Q: What is the starting design, and how does it sit on its target?

A: It is a nanobody against a PIN domain-containing protein from Campylobacterales. The structures here are model-generated, and every effect on binding is predicted from them rather than measured.

Target: MKTIYLLDTNIISYLADPNSPYRDKIKKKLLSLSEDDIVSVSIITLYELSYGLNTFDGASENKYIFEDGLMFIREYLDIYSLDIAEVDIFGILKSEYKESTGIAKTAIKKKDLDFLILATAINHNAVLVSNDTIFSKIAQTSPNLKYENWTK

Starting nanobody: QVQLQESGGGLEQPGGSLRLSCATSGVPVRDYNVGWYRQAPGKQRELVATFFWKGRTKYADFVEGRFTISRDNAKNTVYLQMNGLRPEDTAVYYCHAVEALGLPGDSPDYWGQGTQVTVSS

This is the structural model for those sequences.
Amino acid sequence: MKTIYLLDTNIISYLADPNSPYRDKIKKKLLSLSEDDIVSVSIITLYELSYGLNTFDGASENKYIFEDGLMFIREYLDIYSLDIAEVDIFGILKSEYKESTGIAKTAIKKKDLDFLILATAINHNAVLVSNDTIFSKIAQTSPNLKYENWTK
Amino acid sequence: QVQLQESGGGLEQPGGSLRLSCATSGVPVRDYNVGWYRQAPGKQRELVATFFWKGRTKYADFVEGRFTISRDNAKNTVYLQMNGLRPEDTAVYYCHAVEALGLPGDSPDYWGQGTQVTVSS
């Protein structure tokens, strides 16, 4: 059986950080996957890492996390571009989240990248891998979201 | 510890074929990126092909579709099938391994002893 895993940006950051307490656990989980499984990221993760790389203020330790994260993706992972099929998924999930939580319009806008990644995961029928609590909350009310937290 | 043993080198004519084997011991080969480098006399060692974790492959441009890298996890072995051999392919071929999913510098590179490939001119 073939499973698609889509890693969010935080998971990539943990893999790229030699000091992260989650790095070895995530690596072990990746090594345990079936040969046929696909491990991927959204193009949105590359945008986030690229922005981080180009905005750091000279602190050398943080720069290597962004550089190594982009290199890790290029070496090992599939990259999913945004797809027209994801437009309605994005709109429905973001609207449902706003109604269920009562989050303010300006606050939910700050989660747009999360909803783009989420829509890509659902469109590919992928397991979204993240430790961000927004996704665990959404998974409780959306049967279409497959979710795993590899930091536990 | 990781040990790599190459075999399958030899003398061949232009247009011929050879299959190199890299037997890995000490660790499961699937946990490593395993590949081949070559070094001709007086030249620098250069990448030929790599088999990455989960089956991604990378080939040097000079391969031009002639070589195929593969992995057999049950035999803990990586292969390089070399077709359409040319005299410029003459070199010592080295198996190379590094832990998969690592950051630069996380683990040492492991090298085999090398196997000679000679293609007559």

Numbering is sequential along each chain. The binder's CDR3 lies across the target helices bearing Lys27, Leu30, Leu31, Phe72 and Tyr76. CDR1 and CDR2 reach the target loop around Glu35, and CDR2 also meets the stretch from Glu75 to Asp78.

Q: What's the predicted verdict on changing the binder's Glu99 to Leu?

A: Unfavorable: weaker binding. This CDR3 glutamate forms a salt bridge with target Lys27, which leucine only grazes. The neighboring binder Ala100 also loses its backbone hydrogen bond to that lysine. Leucine seems to offer little in exchange, and the starting design remains the baseline.

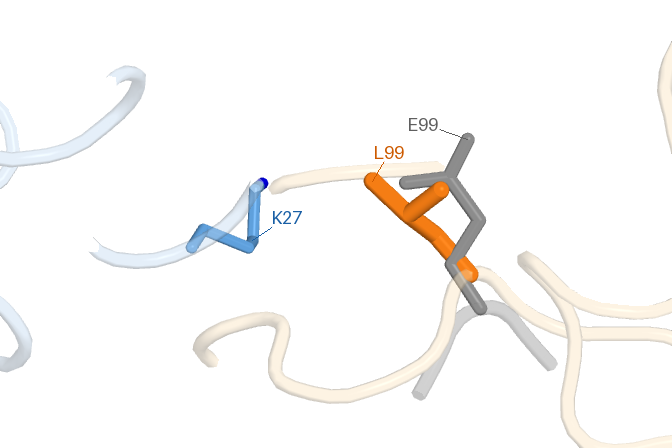
Glu99 to Leu beside target Lys27, with the old side chain gray, the new one orange and target residues blue. Each close-up shows one of several predicted models, with close polar atoms joined by dashes; a bond that most other predictions lack is treated as absent in the text.

Q: Is predicted binding better after Asp31 to Leu in CDR1, or not?

A: No, it's worse. Either side chain rests against the target's Leu31. Binder Trp53 gains a contact there, but binder Arg30 loses its salt bridge to target Glu35 and a hydrogen bond to the Leu33 backbone. The cost may lie in that disturbance next door. Asp31 stays.

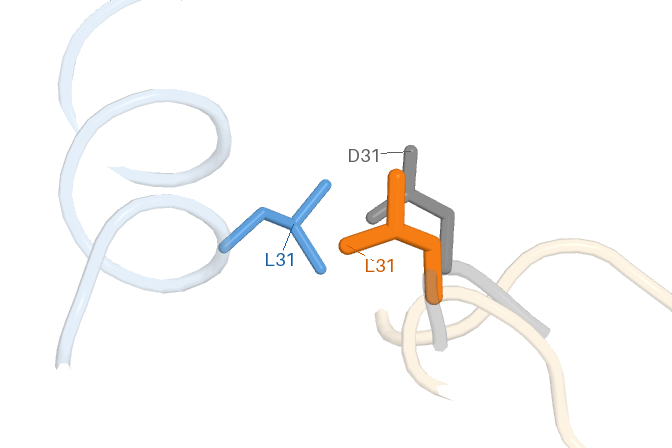
The binder's Asp31 to Leu, with the target's Leu31.

Q: Is binding expected to be preserved in the Leu103 to Phe variant?

A: Yes, essentially preserved. This CDR3 leucine touches target Ala16, Pro18, Arg23 and Asp68. The ring keeps Ala16 and Asp68 but trades the others for Leu15 and Phe72, while CDR2 sheds a few contacts. The site appears to accept either hydrophobic shape, and the baseline is unchanged.

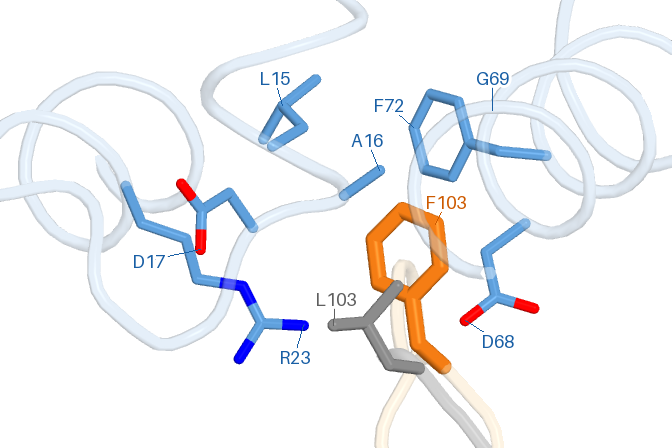
Leu103 to Phe among target residues including Leu15, Ala16, Asp68 and Phe72.

Q: Does Phe52 to Met favor or disfavor binding in the model?

A: It favors binding. In CDR2, phenylalanine lies against target Glu75 alone, whereas methionine also reaches Tyr76. A flexible chain probably follows this helix surface better than a rigid ring. This variant becomes the baseline.

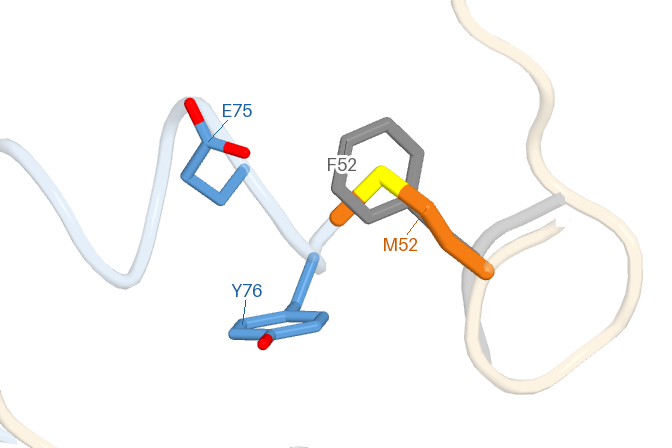
Phe52 to Met against target Glu75 and Tyr76.

Q: What do the predictions say about Gly55 to Arg together with Gly102 to Thr?

A: Favorable: stronger binding. Gly55 in CDR2 has no stable contact, while arginine forms salt bridges with target Glu35 and Asp36, a natural match for an acidic loop. Gly102 in CDR3 only brushes the target, while Thr102 hydrogen-bonds through its backbone to Tyr76. In exchange, binder Arg30 loses its salt bridge to Glu35, and binder Lys54 loses backbone bonds to Glu35 and Asp37. Neither substitution can be credited alone, and both enter the baseline.

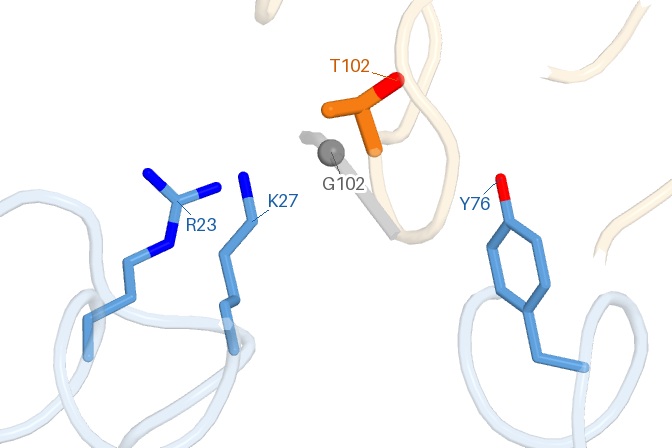
Gly102 to Thr near target Arg23, Lys27 and Tyr76.

Q: Does computed binding improve after Lys54 to Gln?

A: It improves, yes. This CDR2 lysine hydrogen-bonds to the backbone of target Ser34 and rests against Glu35 and Asp37 without a salt bridge. Glutamine bonds to the backbones of both Ser34 and Asp37. Binder Trp53 and Arg56 also gain bonds to the backbones of target Leu30 and Tyr76, respectively. The position seems to need hydrogen bonding more than charge, and Gln54 is carried forward.

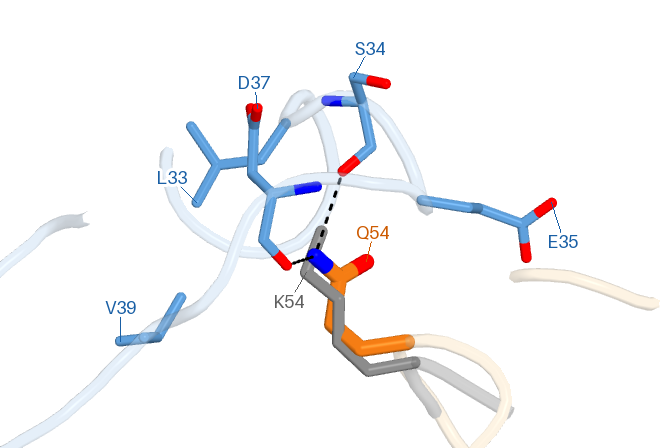
Lys54 to Gln beside target Ser34, Glu35 and Asp37.

Q: Does predicted binding hold up if Met52 goes back to Phe?

A: No, it's reduced. The ring again touches target Glu75 and misses Tyr76. That mirrors the earlier comparison and supports the idea that methionine's reach matters even with its new neighbors. Met52 stays.

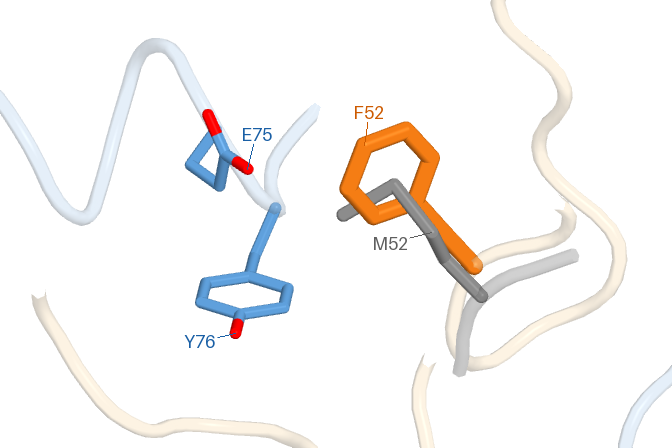
Met52 to Phe alongside target Glu75 and Tyr76.

Q: Comment on the modelled effect of Arg30 to His combined with Leu101 to Trp.

A: The pair strongly disfavors binding. Binder Arg30 hydrogen-bonds to the backbones of target Leu31 and Leu33, and the shorter histidine makes neither bond. Binder Leu101 nestles among target Lys27, Leu30, Leu31, Phe72 and Tyr76. Tryptophan gives up Lys27 and extends to Val39 and Leu77, while binder Trp53 loses its hold on Leu30 and Val39. The two large rings may compete for space, but the blame cannot be divided between the substitutions. Neither is kept.

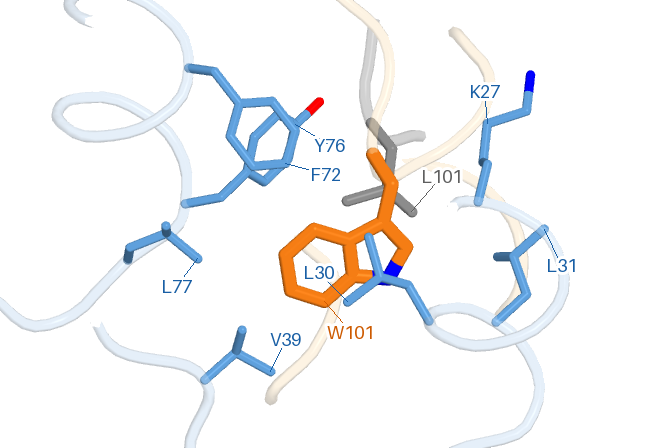
Leu101 to Trp among target Leu30, Leu31, Val39, Phe72, Tyr76 and Leu77.

Q: What's the computed verdict on Asp31 to Gly with Arg56 to Met?

A: Very unfavorable: much weaker binding. Binder Asp31 now only skims target Leu31, so glycine removes little contact, though it may loosen CDR1. Arg56 in CDR2 has a salt bridge with target Asp78, a hydrogen bond to the Tyr76 backbone, and contact with Tyr76 and Leu77. Methionine retains only the packing against Tyr76. The lost charge is a plausible cause, though this pair cannot isolate it. The baseline stands.

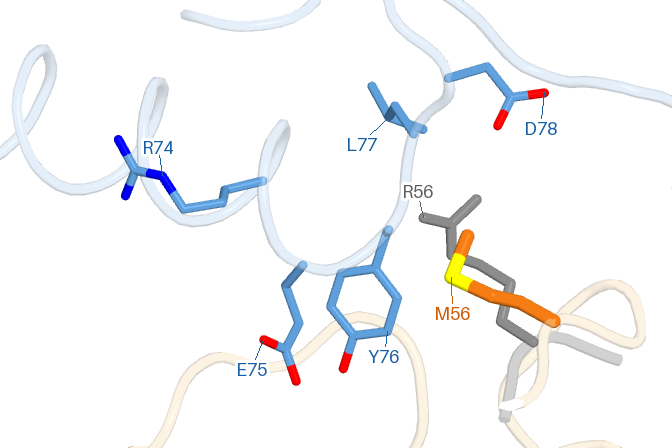
Arg56 to Met near target Tyr76, Leu77 and Asp78.

Q: Is binding predicted to be better after Leu101 to Pro?

A: No, it's far worse. Proline keeps target Phe72 and Tyr76 but no longer reaches Lys27, Leu30 or Leu31. The backbone hydrogen bond to Tyr76 goes too, consistent with proline having no amide hydrogen. Binder Thr102 and Leu103 find new contacts, apparently too little to replace a leucine that spans both helices. Leu101 is retained.

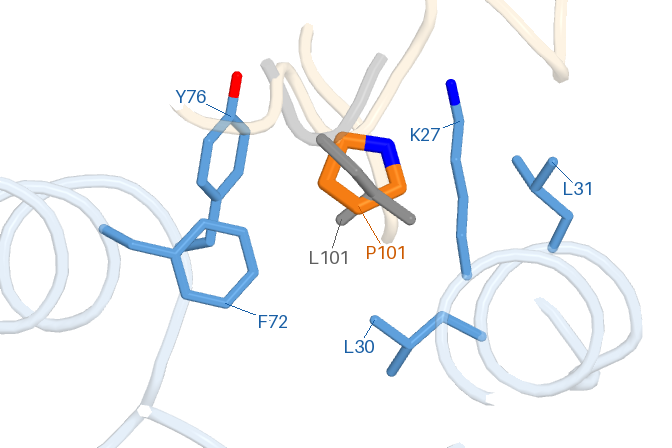
Leu101 to Pro with target Lys27, Leu30, Leu31, Phe72 and Tyr76.

Q: Is modelled binding preserved in the Arg56 to Glu variant?

A: No, it's greatly reduced. Glutamate makes no lasting contact, so the links to target Tyr76, Leu77 and Asp78 all vanish. Binder Arg30 and Trp53 each lose a bond to the target backbone as well. A negative charge facing Asp78 is probably repelled, and the baseline keeps its arginine.

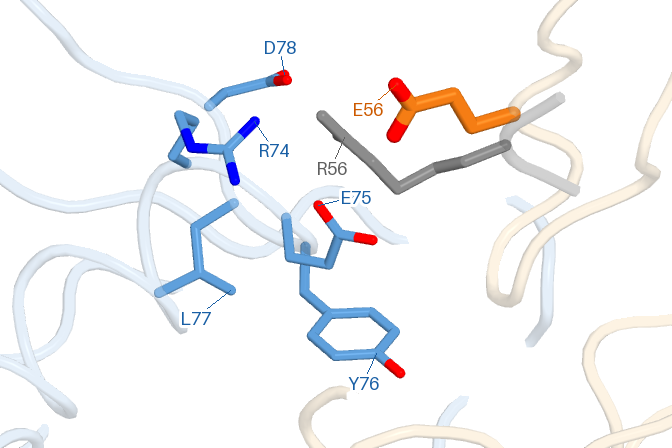
Arg56 to Glu near target Glu75, Tyr76, Leu77 and Asp78.

Q: Is Trp53 to Met expected to favor or disfavor binding?

A: It disfavors binding by a wide margin. This CDR2 tryptophan lies against target Leu30, Val39 and Tyr76 and hydrogen-bonds to the Leu30 backbone. Methionine keeps Val39 and Tyr76 but loses both links to Leu30. The site likely needs the indole's breadth, its NH donor, or both. Trp53 stays.

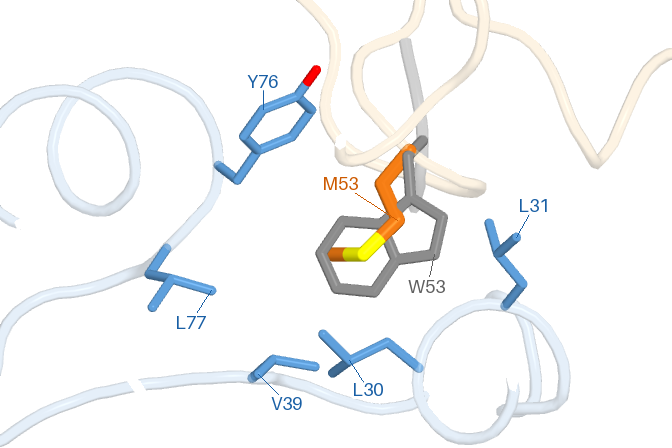
Trp53 to Met among target Leu30, Val39 and Tyr76.

Q: What's the predicted verdict on Asp31 to Met?

A: Indifferent: no real change. Methionine packs against target Leu31, which aspartate hardly reaches. Binder Arg56 gains a bond to the target's Leu77 backbone, while binder Glu99 loses its salt bridge to Lys27. These shifts may cancel. As with leucine earlier, a hydrophobic residue here brings no gain, and the baseline is unchanged.

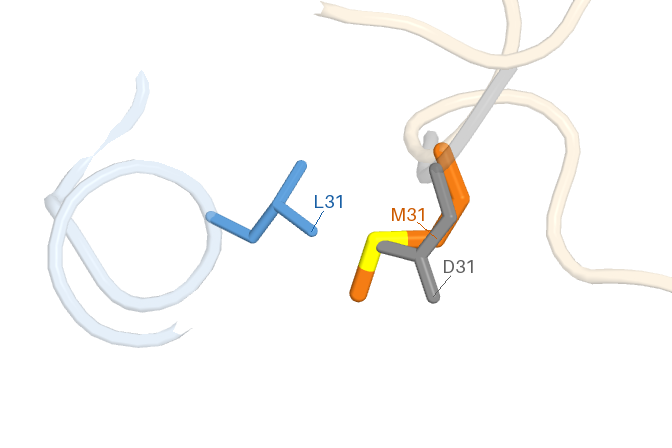
The binder's Asp31 to Met, next to the target's Leu31.

Q: Is computed binding better after Met52 to His plus Leu103 to Asn, or not?

A: It's much worse. Histidine makes only glancing contact with target Glu75 and Tyr76, where methionine packs. Asparagine keeps leucine's contacts with target Met71 and Phe72 and bonds to the Asp68 backbone, but it puts a polar group on a hydrophobic patch. Binder Lys58 also loses a salt bridge to Glu75, and binder Asp106 comes close to the like-charged Asp68. Either substitution could be responsible, and neither is adopted.

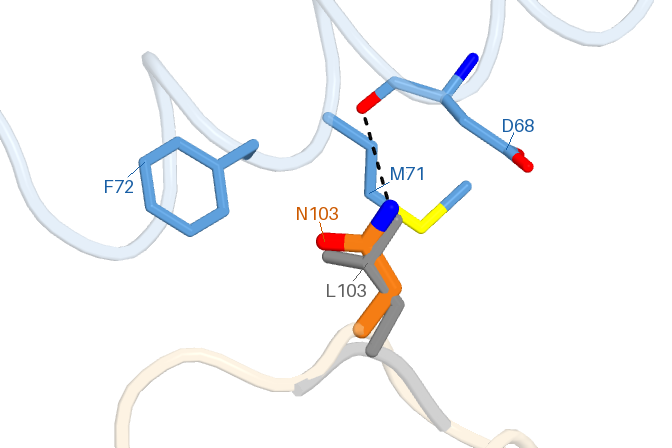
Leu103 to Asn beside target Asp68, Met71 and Phe72.

Q: Is binding preserved, by prediction, in the Arg56 to Lys variant?

A: Yes, it's about the same. Lysine keeps the salt bridge to target Asp78 and the packing against Tyr76 and Leu77, losing only the bond to the Tyr76 backbone. Set beside the glutamate result, this suggests that a long, positive side chain matters more than that bond. The baseline keeps Arg56.

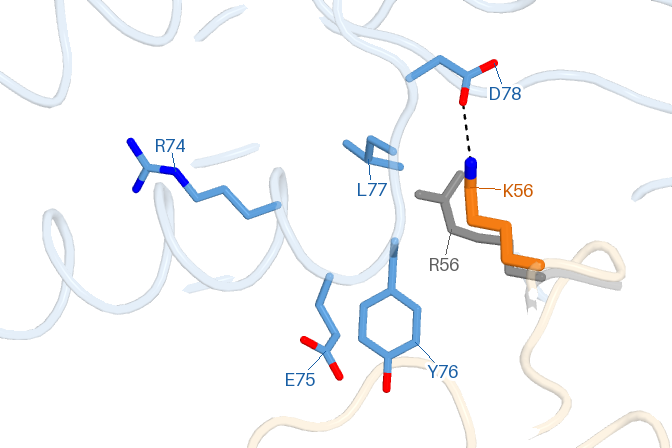
Arg56 to Lys with target Tyr76, Leu77 and Asp78.

Q: Which design comes out best overall?

A: The one carrying Phe52 to Met, Lys54 to Gln, Gly55 to Arg and Gly102 to Thr. It is predicted to bind far better than the start, and its interface is modelled with confidence.

Final nanobody: QVQLQESGGGLEQPGGSLRLSCATSGVPVRDYNVGWYRQAPGKQRELVATFMWQRRTKYADFVEGRFTISRDNAKNTVYLQMNGLRPEDTAVYYCHAVEALTLPGDSPDYWGQGTQVTVSS

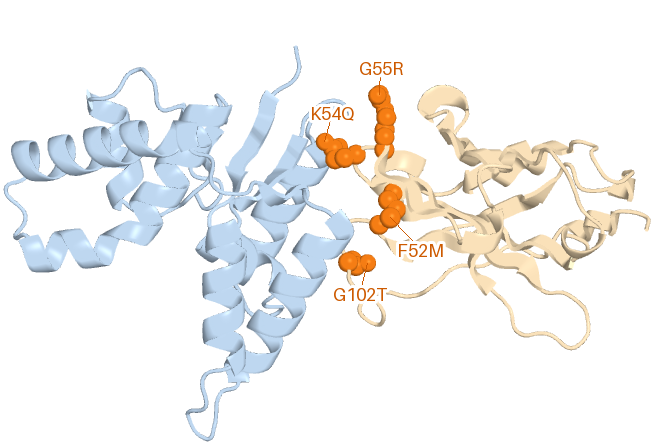
The final complex, with the target pale blue, the binder pale orange and the side chains that differ from the start as orange spheres.

Q: What does this target want from a binder?

A: The predictions favor a hydrophobic center around target Leu30, Phe72 and Tyr76. On the binder, that means tryptophan at 53, leucine at 101 and a flexible methionine at 52, with leucine or phenylalanine at 103.

Around that center, they favor matched charges and bonds to the target's backbone. Binder position 56 needs arginine or lysine facing Asp78, glutamine suits 54 against the loop from Ser34 to Asp37, and glutamate is preferred to leucine at 99, near Lys27. Arg55, facing Glu35 and Asp36, and Thr102, beside Tyr76, are supported as a pair. Binder Arg30 also grips the target backbone, though it is never changed alone.

The predictions argue against a negative charge at 56, proline at 101, methionine in place of Trp53 and phenylalanine at 52. They also disfavor His30 with Trp101, Gly31 with Met56, and His52 with Asn103, and they show no benefit from leucine or methionine at 31.